The starting design is an 87-residue minibinder that lays its strands and loops against a TNase-like domain-containing protein from Alphaproteobacteria. The structures and binding effects described here all come from computation, and none has been measured.

Target: MAELRAPPERLAAEGAAVQVIDGDSLRIGERTVRLQGIDAVEFHQPCRMPDGKEWRCGAEARKALAALTAKNGLACEPQATDNFGRAVSVCSAAGVGDIAAALVEQGWAVSGDGEREGGYTAEQQAARAAKRGIWRGSFVRPAEWRAAHPRSAPSPVPAT

Starting design: ENKLFVIGISVMLKYKGKFYYKFFDDEEEEGRKKWDKLKKILKKNFSNPEDILEELDNAPQSSEYELVLDLSEEVAKEIYEELFKDQ

The binder's first three strands cover the target's Gln19, Ile21, Arg27 and Glu30. An acidic binder loop, Asp25 to Glu28, faces target Phe43, His44 and Arg56, while the second helix and the loop after it meet target Phe84 and the tail from Arg151 onward.

The first design is F5Y+D26S. Binder Phe5 rests against target Glu30, and Asp26 hydrogen-bonds to target His44. Predicted binding is weaker. Tyr5 adds a hydrogen bond to Glu30 and Ser26 keeps the one to His44, so the cost may lie in the missing negative charge or in lost packing along the target's tail.

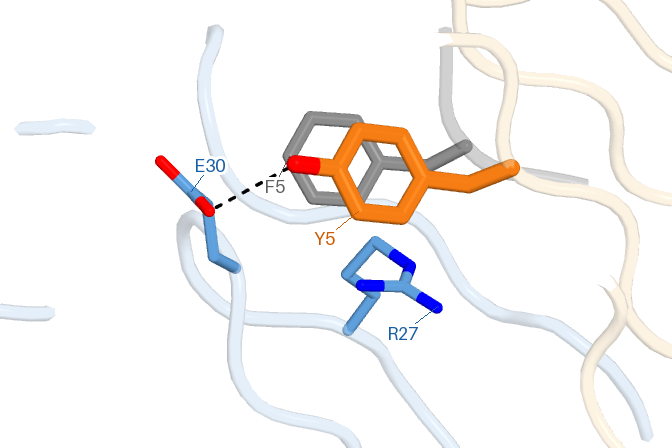
F5Y beside target Arg27 and Glu30, with the old side chain gray, the new one orange and target residues blue. Each close-up shows one of several predicted models, with close polar atoms joined by dashes; the text follows the consensus of the predictions, so the two can differ.

In M12R+E55A+P60A, the binder gives up Met12 against target Arg27, Glu55's salt bridge to target Arg151, and Pro60, whose backbone bonds to target His44. Predicted affinity hardly moves. Arg12 pairs with target Glu30, but it sits near the like-charged Arg27 and binder Lys14 loses its own bridge to Glu30, so gains and losses may cancel.

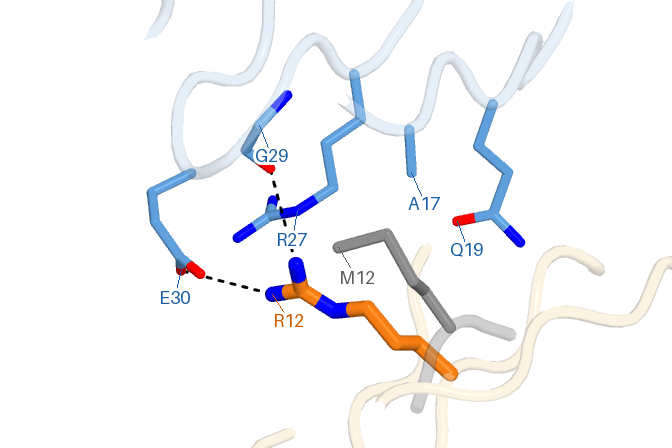
M12R with target Arg27, Gly29 and Glu30.

I7Q+Y21N+P60I replaces Ile7, which touches target Ile21, along with Tyr21 on target Gln19 and Pro60 by target His44. It outperforms the start in silico and becomes the running best. Gln7 keeps the packing and hydrogen-bonds to target Arg27 and Thr32, Asn21 bonds to the backbone of target Ala16, and Ile60 only grazes His44. Amides seem to suit this polar surface, though no single replacement can take the credit.

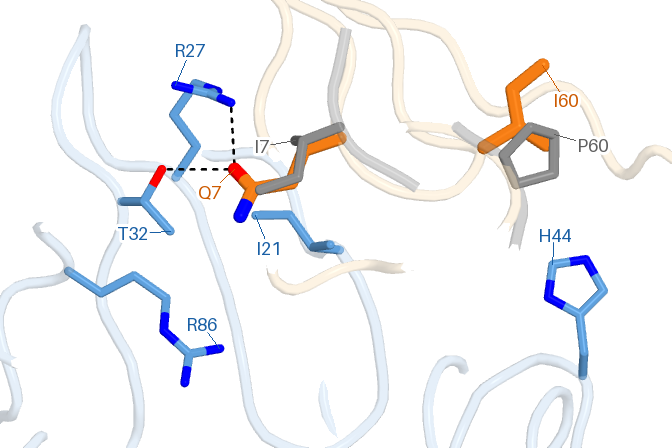
I7Q and P60I with target Ile21, Arg27, Thr32 and His44.

Next comes S10A+I52F. Ser10 lies on target Gln19 and Ile21 and bonds to the backbone of target Val20, while Ile52 now has no steady partner. Predicted affinity rises, and both replacements are carried forward. Ala10 keeps the packing without the hydrogen bond, Phe52 finds no lasting contact, and binder Phe19 reaches target Ala16. These contacts do not clearly explain the gain.

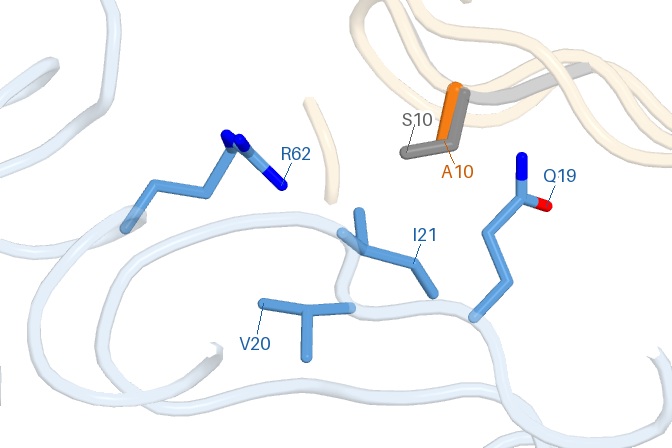
S10A with target Gln19, Val20 and Ile21.

V11L+M12F+N58T+Q61I alters Val11, backbone-bonded to target Gln19, and Met12 on target Arg27, plus Asn58 at target Arg151 and Ser152 and Gln61 at the edge of target His44. Predicted binding is far weaker. The binder shifts, leaving positions 11, 12 and 58 without steady contacts. The larger strand side chains may not fit the original arrangement.

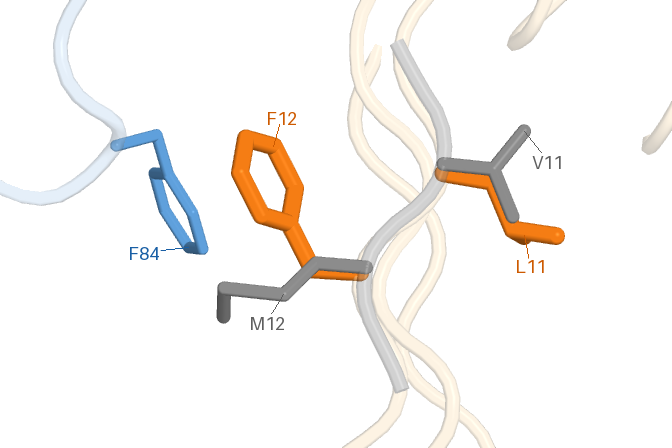
M12F and V11L with target Phe84, the old binder laid onto the new pose.

K3R+I60A+E66P changes two salt-bridging residues, Lys3 to target Glu30 and Glu66 to target Arg27, and trims Ile60 beside target His44. Predicted affinity falls sharply, and the binder can no longer be placed with confidence. Since Ala60 appeared earlier without overall harm, proline is a likelier suspect: it removes the charge and constrains the loop.

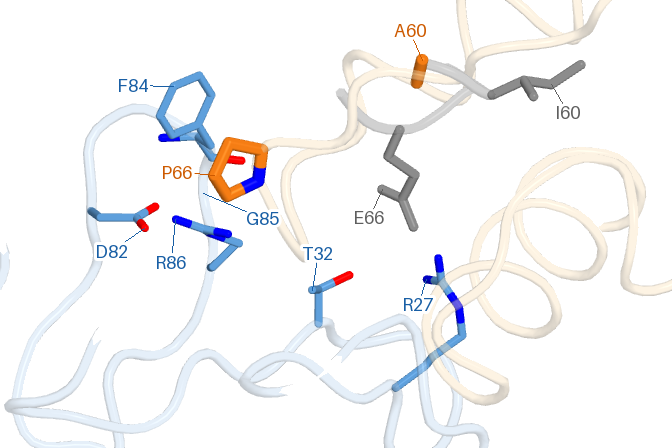
E66P and I60A, laid onto the earlier pose, with target Arg27, Phe84 and Arg86.

With F5I+I9M+D26H, the old contacts are Phe5 on target Arg27 and Glu30, Ile9 on target Phe43, and Asp26 on target His44. The design underperforms the running best in silico. Met9 extends to His44, but Ile5 only brushes Arg27 and His26 loses steady contact. Those losses probably outweigh the added packing.

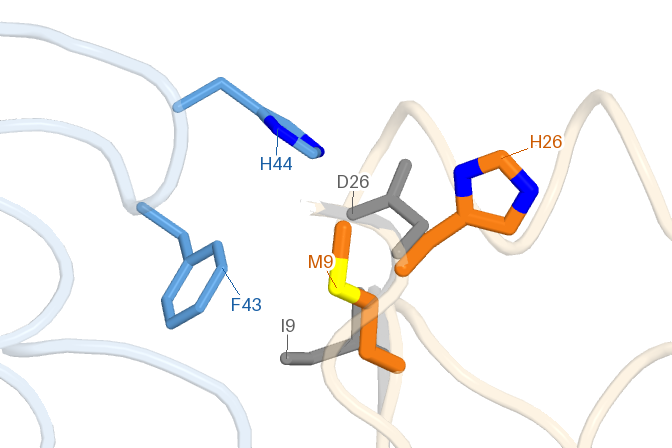
I9M and D26H with target Phe43 and His44.

N21S+E66N shortens Asn21, bonded to the backbone of target Ala16, and neutralizes Glu66 opposite target Arg27. Predicted binding stays about the same, so the running best stands. Ser21 loses its bond but still touches target Gln19, and Asn66 hydrogen-bonds to Arg27. A polar partner may be enough for that arginine.

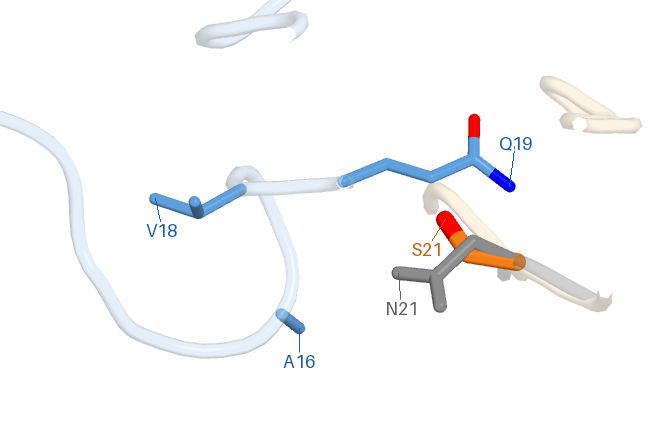
N21S with target Ala16, Val18 and Gln19.

D26P+E27F edits the acidic loop, where Asp26 bonds to target His44 and Glu27 forms a salt bridge with target Arg56. Predicted affinity drops. Pro26 is left at the margin of His44, while Phe27 lies against target Phe43, His44 and Arg56. Aromatic packing seems a poor trade for carboxylates beside a positive charge.

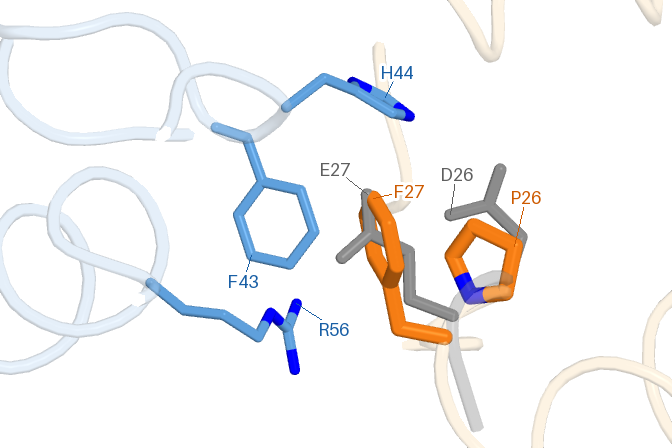
E27F and D26P with target Phe43, His44 and Arg56.

D25V+N58S+E64V+Y65W replaces Asp25 and Glu64, which pair with target Arg56 and Arg146 respectively, and Asn58 and Tyr65, which both touch target Arg151. In silico it underperforms badly. No reliable placement emerges, plausibly because valines cannot pair with the arginines, although the bulky tryptophan could also contribute.

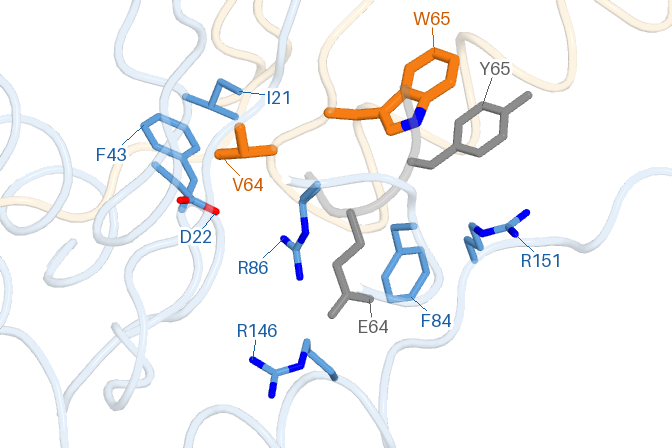
E64V and Y65W, laid onto the earlier pose, with target Phe84, Arg146 and Arg151.

Q7L+E28N+E66I exchanges Gln7, bonded to target Arg27 and Thr32, Glu28, paired with target Arg56, and Glu66, paired with Arg27. Predicted binding is much weaker, and the binder's position is uncertain. Arg27 now has hydrocarbon in place of both polar partners, and Arg56 loses an acid, either of which could be responsible.

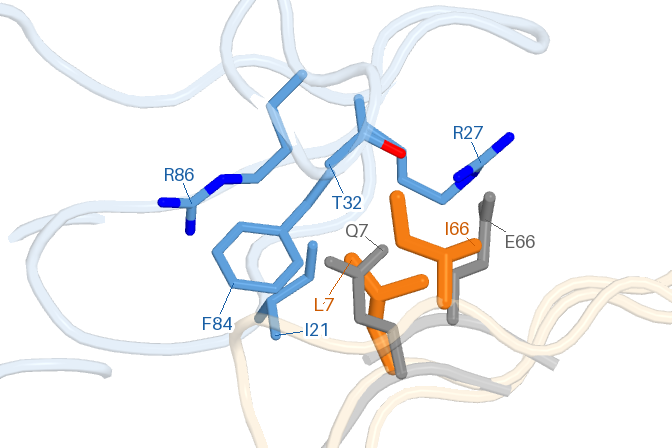
Q7L and E66I with target Ile21, Arg27 and Thr32.

In K3F+K22R+E28R, the outgoing residues are Lys3, paired with target Glu30, Lys22, backbone-bonded to target Gln19, and Glu28, paired with target Arg56. Predicted affinity falls steeply. Arg22 preserves the backbone bond, but Phe3 merely leans on Glu30 and Arg28 scarcely reaches Arg56. Lost salt bridges and repulsion between the arginines are likely causes.

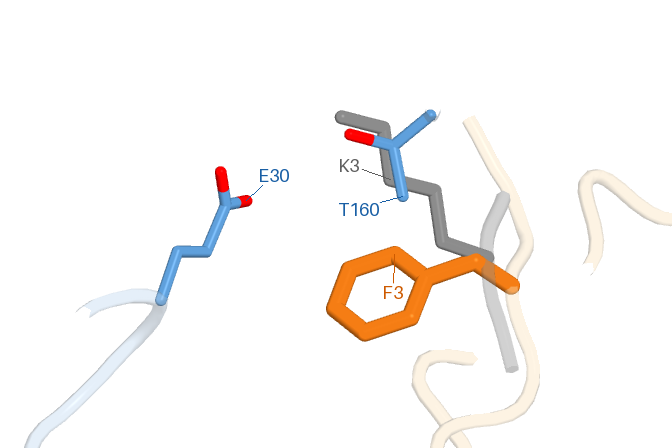
K3F with target Glu30 and Thr160.

E27D+S62Y shortens Glu27, which meets target His44 and Arg56, and enlarges Ser62 beside target Arg151. The design ties with the running best in silico and is not kept. Asp27 retains the bridge to Arg56, and Tyr62 bonds to the backbone of target His149 and Pro150. That gain may be offset as binder Glu64 leaves target Arg146 and nears the like-charged target Glu42.

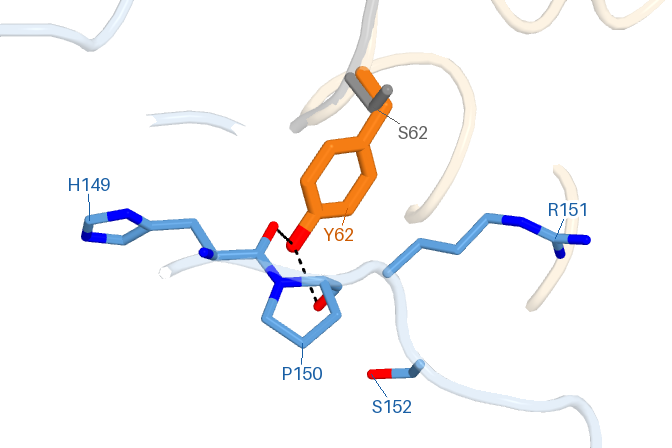
S62Y with target His149, Pro150 and Arg151.

K14A+N21Q+S62F involves Lys14, paired with target Glu30, Asn21, bonded to target Ala16, and Ser62 against target Arg151. Predicted binding weakens greatly, and no trustworthy arrangement is found. The cause is unclear, since earlier designs tolerated losing the Lys14 bridge, losing the Asn21 bond and placing a ring at position 62.

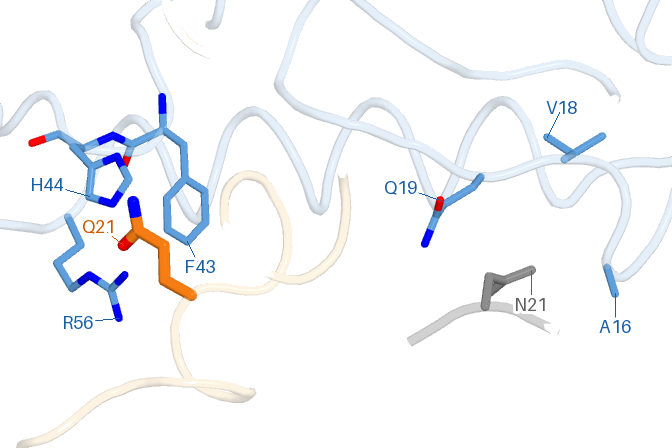
N21Q, laid onto the earlier pose, with target Ala16, Val18 and Gln19.

A10T+N58D changes Ala10, on target Gln19 and Ile21, and Asn58, on target Arg151 and Ser152. Predicted affinity is essentially level, and neither replacement is kept. Thr10 packs as alanine did, and Asp58 gains a salt bridge to Arg151. Binder Lys3 loses its bridge to target Glu30, perhaps evening things out.

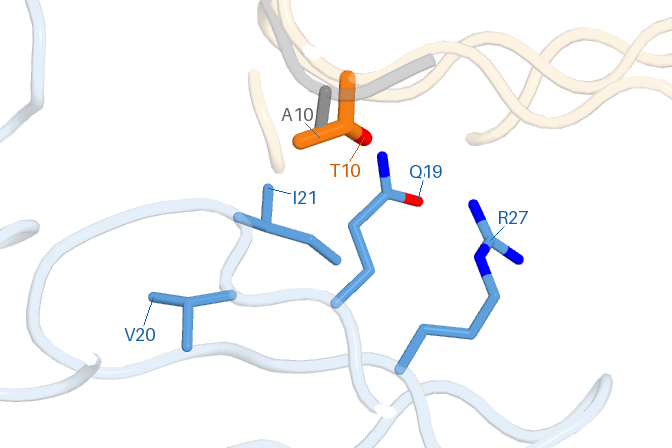
A10T with target Gln19, Val20 and Ile21.

I9G+Y15K+E55Q+L56I removes Ile9's side chain from target Phe43 and changes Tyr15, Glu55 and Leu56, none of which steadily touches the target in the running best. Predicted binding is stronger, and all four are kept. Gln55 lies along target Pro154, Ser155 and Val157 and bonds to the Ser155 backbone, while the other three make no lasting contact. The hold on the tail may help, but Glu55 made similar contacts in the F5I+I9M+D26H design, so indirect effects may matter too.

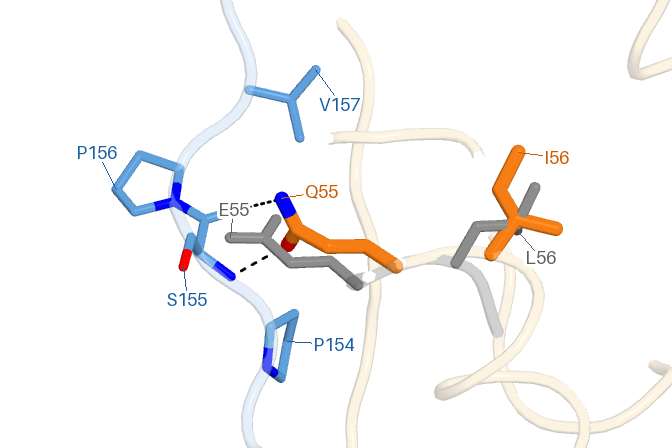
E55Q and L56I with target Pro154, Ser155 and Val157.

That design is the best overall. It carries I7Q+I9G+S10A+Y15K+Y21N+I52F+E55Q+L56I+P60I, has a confidently modelled interface, and is predicted to bind far more strongly than the start.

Final design: ENKLFVQGGAVMLKKKGKFYNKFFDDEEEEGRKKWDKLKKILKKNFSNPEDFLEQIDNAIQSSEYELVLDLSEEVAKEIYEELFKDQ

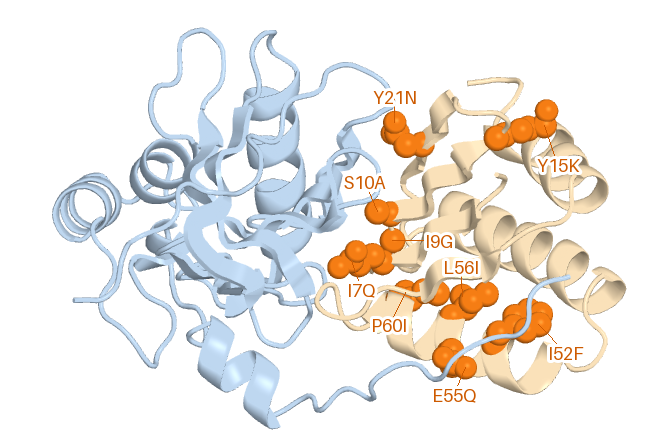
The final complex, with the target pale blue, the binder pale orange and side chains that differ from the start as orange spheres.

The replacements came in groups, so the lessons are patterns more than single-residue rules. The predictions favor an acidic binder loop at positions 25 to 28 facing target His44 and Arg56, with Asp at 26 and either Glu or Asp at 27. They favor polar partners for target Arg27, with Gln at 7 and Glu or Asn at 66, and an acid at 64 near target Arg146. Around target Glu30, the best design keeps Lys3, Phe5 and Lys14.

Against target Gln19, the predictions favor a small side chain at binder position 10, Asn or Ser at 21, and intact backbone pairing at 22. Along the target's tail, the favored design uses Phe52, Gln55 and Tyr65. The things to avoid are hydrophobic or positive replacements for the acids that face target arginines, proline at 26 or 66, and added bulk at both 11 and 12.